Engineer: The site on this YecA family protein mixes exposed phenylalanines with many glutamates, so a binder has to cover greasy rings while accommodating negative charge.

The target sequence is: MSFAEKLSRLQAFLDADDLHEEALDYVATHGYLTALSICPEQVPEREWIDALFAEPPHYRSDEERQEIETSLEQLKAHITRVLASDEDLELPCDLDLGDEPDDSDLRGWCIGFMEGVFLREEVWFEQAEEEVSELLLPIMVGSGLFDEQPEFDEIARDRHLVDDMVAQIPDLLTNLFLLCQAPEEKPALLKPRTH

The starting nanobody is: DVQLVESGGGLVQPGGSLRLSCAASGFSISGYAMGWFRQAPGKEREFIGAISPAGRLTFYAVSEWGRFTISRDNSKNTLYLQMNSLRPEDTAVYYCAAQRRFKGIGEEKYVYWGQGTLVTVSS

The two are predicted to dock like this:
């Protein structure tokens, strides 16, 4: 089964309406896994899978469970490889909140990313806090979670600014990855990292 | 059995301070975003503020900026609300609540609620 076929089946599973209401759908899962890939601390697979679903799914079989969990890890590994390369990460949504921001896939992606941040928020904010906060700002704006804070409320009322900020997300993910995962020295080559 | 219990309410003079506590049992608050709400007589319940699971991020209703401070002590399984410069308009029943992670400020996002503690601000 190709990677593309595995992702298609994963998306169908995650977007089904029989999962727990707090479980992440496919687009939010992609954001969540992106945050986990960037995070300096490796979150154990058992923990981040459990958090993703909120409650265990009712799998049709053990084979289905193994397929879904393997596909989740393979998607996470793919995101990590792209972030470590010269390529920009392609998000599974338009970089646009649209006319109804609360219904947009991009908002869902940003909310999923922030779920990953909140799993290890002390790690994200322990070092380089100002730089991390600046790079997170477009994702936080896209999520809408912070719009009632005075600083964010002012931003949220300027749709042109919001659109410009969310359009930057692919570039800032590379910068977040380098900040959180890079050694003290800059990489000398533009090659993917090995384990 | 999951339970949230608020305490520290009572009568206080205008300009005074109170510290509310919310003790959790039956679950660990360390995995939850926590919030404070209040309901004045004859009014709808309103959001005061929230705090992220590890306590690094706090969120306040605009009207409460500068007077109220939310904190948590995960080792004691307890949430706090420090209220300063209290006014008669702050008279209300105060509730703590928990959600899995911060997904918004709407009260529908919170899965566990306390019974409330009464704060009366009067001369």

Analyst: All structures and outcomes here are computed, not measured. Numbering runs sequentially along each chain, without an antibody scheme.

Engineer: Before I order the binder mutant S52G+F59Y, does it hurt binding?

Analyst: Yes, predicted binding suffers badly. In the parent sequence, CDR2's Ser52 hydrogen-bonds to target Glu121 and touches target Phe118, while binder Phe59 rests against target Phe146. The mutant cannot be placed reliably, and the two effects cannot be separated.

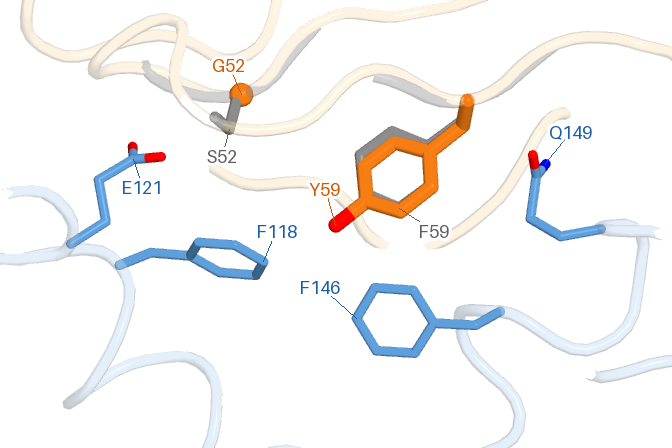
S52G+F59Y is laid onto the parent's pose near target Phe118, Glu121 and Phe146, with old side chains gray, new ones orange and target residues blue. Throughout, dashed lines are the polar contacts of just the one model drawn; the description keeps to bonds found in a majority of the models.

Engineer: Is A54Y+R100W harmful or helpful?

Analyst: Very harmful, the prediction says. Binder Ala54 makes a backbone hydrogen bond to target Glu121, and CDR3's Arg100 pairs with target Glu22. No dependable pose emerges, so added bulk and lost charge are only suspects.

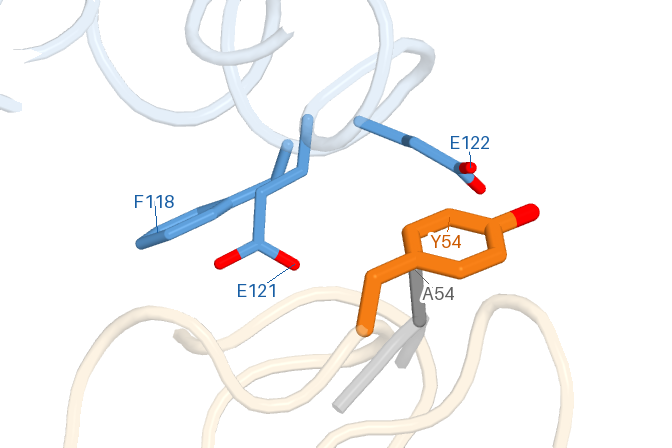
A54Y is shown with target Phe118, Glu121 and Glu122.

Engineer: Does L57I+F102M weaken the interaction?

Analyst: Yes, it weakens the modelled interaction. Binder Leu57 meets target Phe118, Phe125 and Phe146, and binder Phe102 meets target Phe118 and Leu145. Both replacements stay hydrophobic, so shape may matter, though their placement is uncertain.

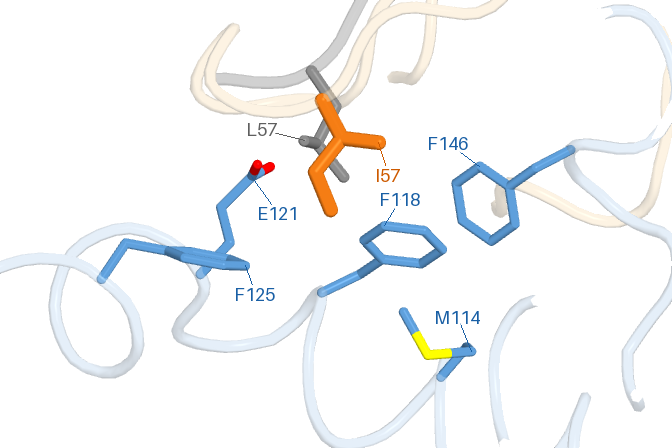
L57I is shown with target Phe118, Phe125 and Phe146.

Engineer: What's the verdict on S52R+L57F?

Analyst: Unfavorable: much weaker predicted binding. Both original side chains lie against target Phe118. Enlarging them could crowd that ring, but there is no trustworthy pose to check.

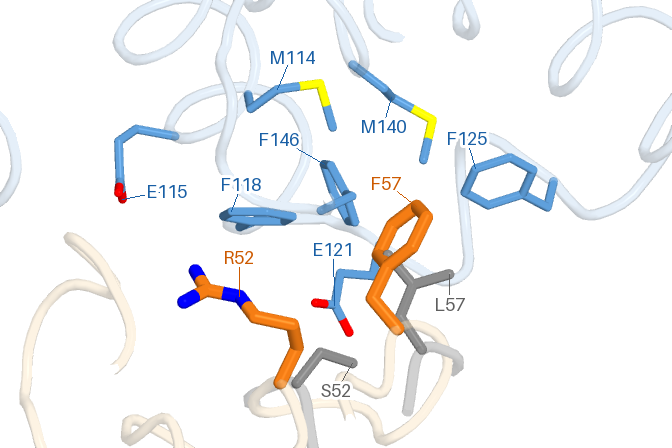
S52R+L57F is shown with target Phe118, Glu121 and Phe125.

Engineer: Does A54S favor binding or disfavor it?

Analyst: It strongly disfavors it in the prediction. The binder's alanine sits against target Glu121, and serine leaves the complex unresolved. Perhaps even an added hydroxyl is hard to accommodate there.

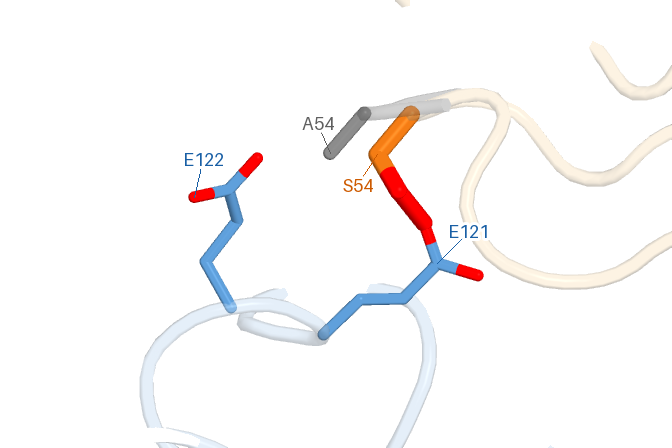
A54S is shown with target Glu121 and Glu122.

Engineer: Before A54S+R101L goes on the order sheet, does it hurt?

Analyst: Yes, expected binding falls sharply. Binder Arg101 forms a salt bridge with target Glu115, which leucine cannot do. The pose is uncertain, though, and A54S is damaging enough alone to obscure the cost of R101L.

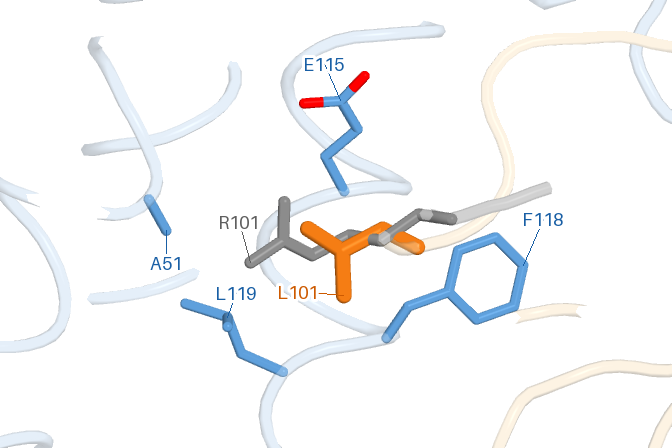
R101L is shown with target Ala51, Glu115 and Phe118.

Engineer: Is S52T harmful or helpful?

Analyst: Very harmful, as computed. Threonine keeps a hydroxyl like the one Ser52 offers target Glu121, yet no reliable complex appears. Its extra methyl may fit poorly beside target Phe118.

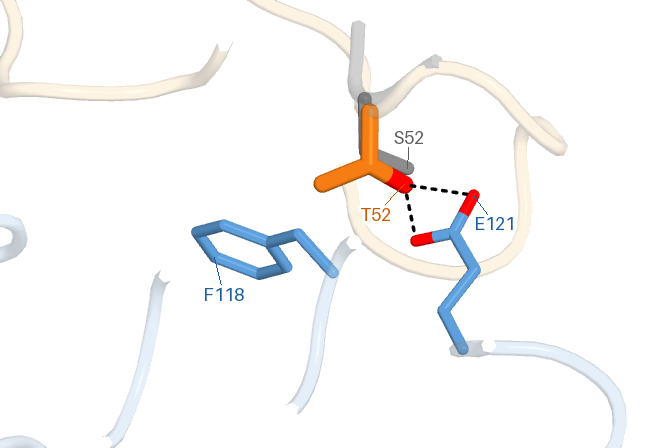
S52T is shown with target Phe118 and Glu121.

Engineer: Does S52T+G104A weaken the interaction?

Analyst: Yes, the predicted interaction weakens greatly. Binder Gly104 only grazes target Leu145, and the mutant's contacts are unresolved. S52T could account for the loss, with alanine providing no rescue.

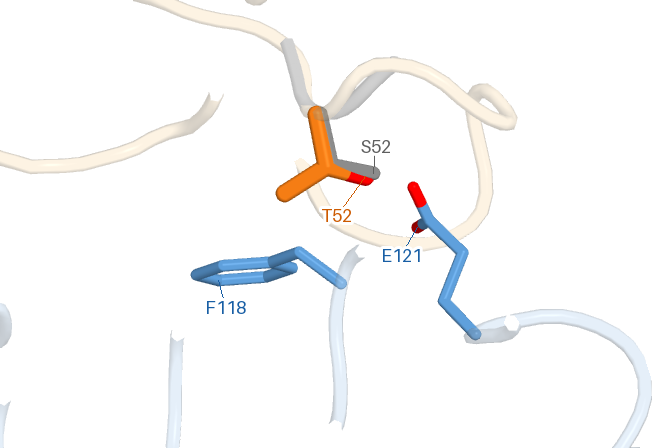
S52T is laid onto the parent's pose beside target Phe118 and Glu121.

Engineer: What's the binding verdict on P53E+R56N?

Analyst: Unfavorable: weaker computed binding. Binder Pro53 brushes target Glu121, and binder Arg56 lies along target Glu121 and Glu122. Placing an acid near these glutamates may cause repulsion, although the new arrangement is unclear.

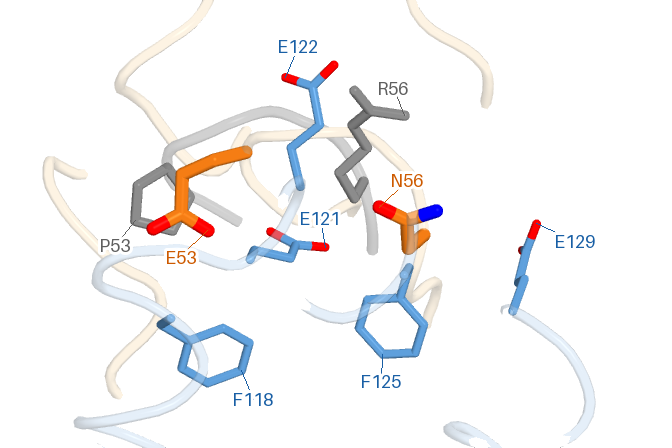
P53E+R56N is shown with target Glu121, Glu122 and Phe125.

Engineer: Does P53L+R101K favor binding or disfavor it?

Analyst: It disfavors it, by prediction. Lysine keeps the charge but may not reproduce arginine's pairing with target Glu115, while losing proline could alter CDR2. Without a credible pose, neither edit can be singled out.

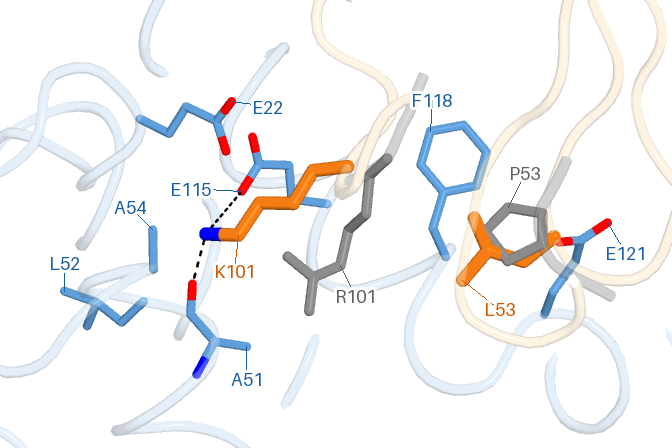
P53L+R101K is shown with target Glu22, Glu115 and Glu121.

Engineer: Before I order R101L+K103L, does binding suffer?

Analyst: Yes, it is predicted to suffer severely. Binder Arg101 bridges to target Glu115, while binder Lys103 skims target Glu22, Glu115 and Leu145. The leucines cannot be located with confidence, but removing two positive charges plausibly suits this acidic surface poorly.

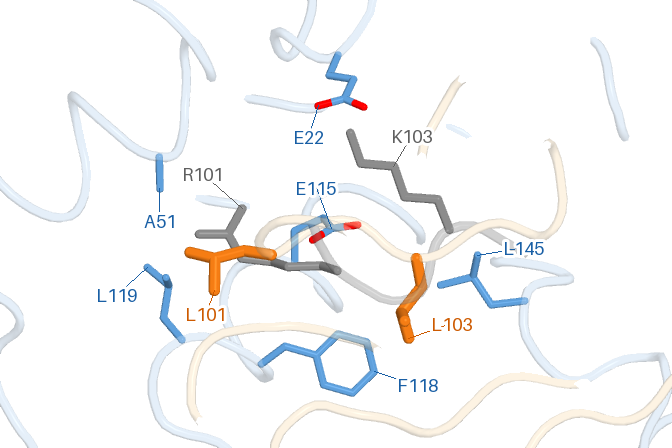
R101L+K103L is shown with target Glu22, Glu115 and Leu145.

Engineer: Is R56V+I105L harmful or helpful?

Analyst: Very helpful in the prediction, and it becomes the parent sequence. Val56 keeps arginine's contacts, adds packing against target Phe125 and Glu126, and makes a backbone hydrogen bond to target Glu121. Leu105 lies against target Glu148, as isoleucine does. Elsewhere, binder Arg101 gains a hydrogen bond to the backbone of target Leu52, and binder Phe102 reaches target Phe146. Compact valine may seat CDR2 more closely, but the edits share the credit.

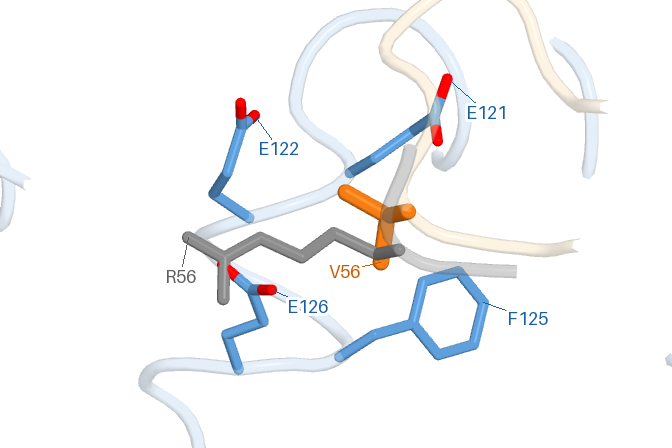
R56V is shown with target Glu121, Glu122, Phe125 and Glu126.

Engineer: Does R100K+K103L weaken the interaction?

Analyst: No, the modelled interaction is essentially unaffected, and the parent sequence stays. Arg100's salt bridges to target Glu22 and Glu55 disappear, leaving lysine just brushing target Ala54. Binder position 103 remains peripheral, and binder Phe102 loses target Leu145 and Phe146. The contacts don't explain why these losses cost so little.

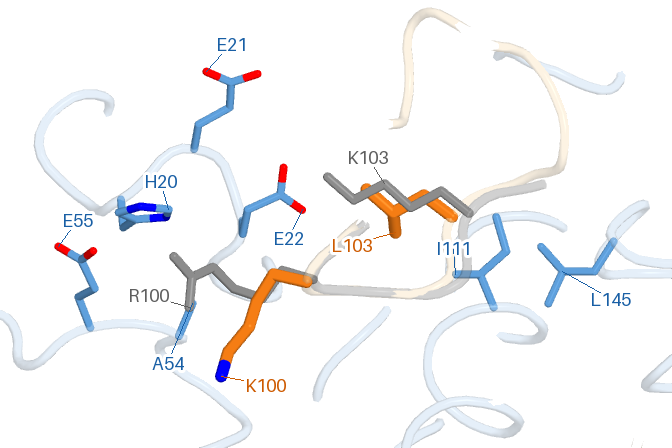
R100K+K103L is shown with target Glu22, Ala54, Glu55 and Leu145.

Engineer: What's the verdict on L57I alone?

Analyst: Indifferent: no real predicted change, so leucine stays. Isoleucine keeps target Phe125 but loses target Phe118, and binder Phe102 loses target Phe146. This parent seems to tolerate either branching pattern.

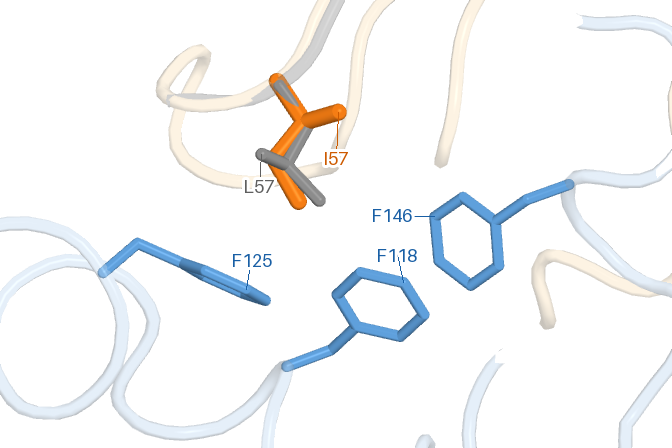
L57I is shown with target Phe118, Phe125 and Phe146.

Engineer: Does F59V+R101Y favor binding or disfavor it?

Analyst: It disfavors computed binding. Val59 retains target Phe146 and trades target Gln149 for Glu148. Tyr101 still touches target Glu115, but lacks arginine's salt bridge and its hydrogen bonds to the target backbone at Glu22, Ala51 and Leu52. Losing that network is a likely cause, though contacts also shift elsewhere and F59V may contribute.

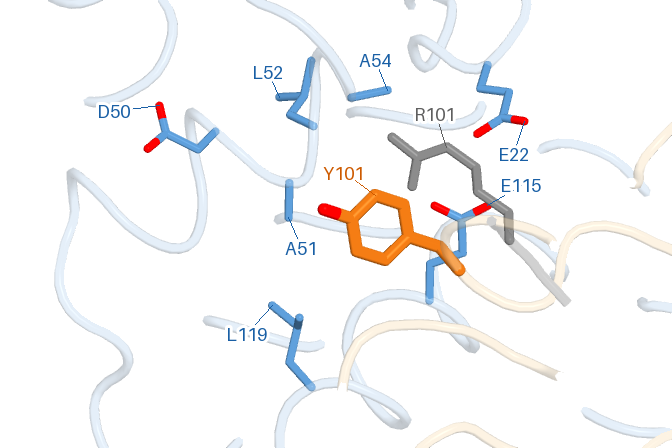
R101Y is shown with target Glu22, Ala51, Leu52 and Glu115.

Engineer: Before I put P53Q+L105R on the order sheet, does it hurt?

Analyst: No, it is predicted to help, and it becomes the parent sequence. Gln53 makes a backbone hydrogen bond to target Glu121, where proline has no amide hydrogen to donate. Arg105 keeps the packing against target Glu148 and adds a salt bridge. Meanwhile, target Glu22 loses its salt bridge with binder Arg100 and its packing with binder Arg101.

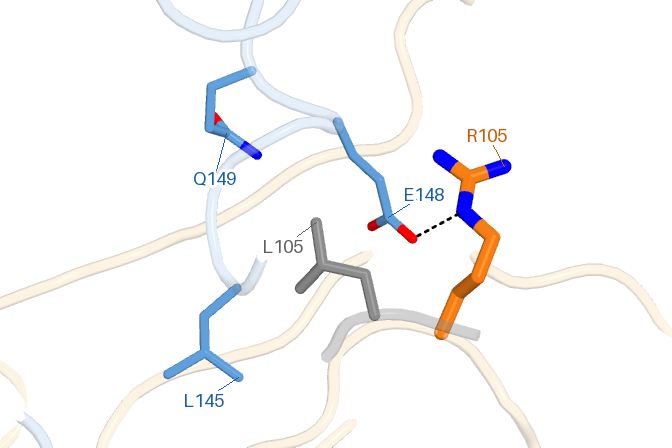
L105R is shown with target Leu145, Glu148 and Gln149.

Engineer: Is V111D harmful or helpful?

Analyst: Neither, as modelled, so it isn't kept. Binder Val111 has no steady target contact. Aspartate brings a like charge near target Glu21 and Glu22, apparently at little cost.

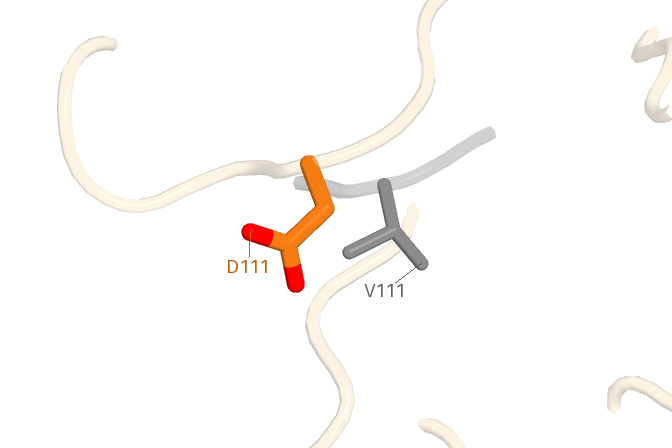
V111D is shown with no target residue close enough to draw.

Engineer: Does R105L weaken the interaction?

Analyst: No, the predicted interaction tightens, and the edit is kept. Leucine gives up the salt bridge to target Glu148, but retains the packing and gains a backbone hydrogen bond to it. Fit may matter more than charge here. Only P53Q now separates this mutant from the R56V+I105L parent, so glutamine earns credit for the gain over that design.

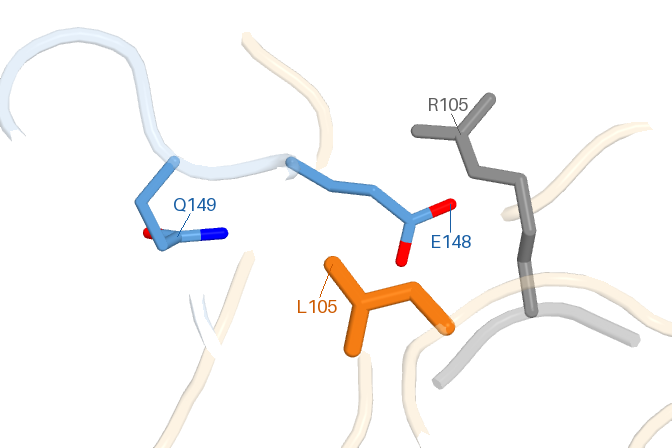
R105L is shown with target Glu148 and Gln149.

Engineer: Which design is best overall?

Analyst: The one carrying P53Q+R56V+I105L, with a confidently modelled interface and far stronger predicted binding than the start.

Its sequence is: DVQLVESGGGLVQPGGSLRLSCAASGFSISGYAMGWFRQAPGKEREFIGAISQAGVLTFYAVSEWGRFTISRDNSKNTLYLQMNSLRPEDTAVYYCAAQRRFKGLGEEKYVYWGQGTLVTVSS

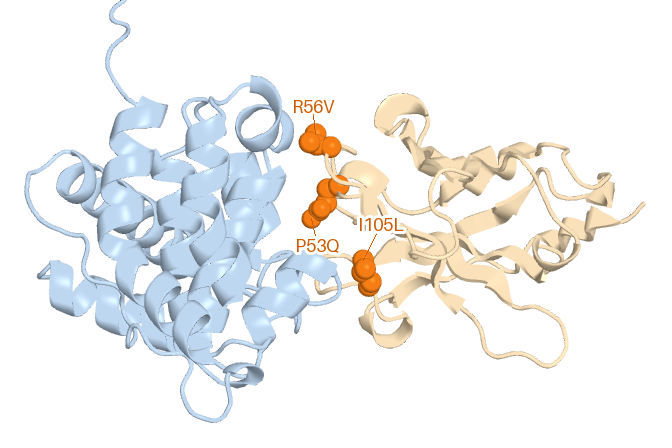
The whole final complex shows the target in pale blue and the binder in pale orange, with the P53Q+R56V+I105L side chains as orange spheres.

Engineer: So what does this target want from a binder?

Analyst: The predictions favor a CDR2 that surrounds target Glu121 with hydrogen bonds, from Ser52 and the backbones of Gln53, Ala54 and Val56. Hydrophobic side chains cover the rings: binder Val56 and Leu57 meet target Phe125, binder Phe59 meets target Phe146, and binder Phe102 spans target Phe118, Leu145 and Phe146.

In CDR3, they favor Arg101, which engages target Glu115 and nearby backbone, and leucine over arginine at 105. Charge seems useful only in particular places, since Arg100's salt bridges appear dispensable. They argue against even modest enlargement of binder Ser52 or Ala54 and, more tentatively because those edits always come paired, against replacing Arg101.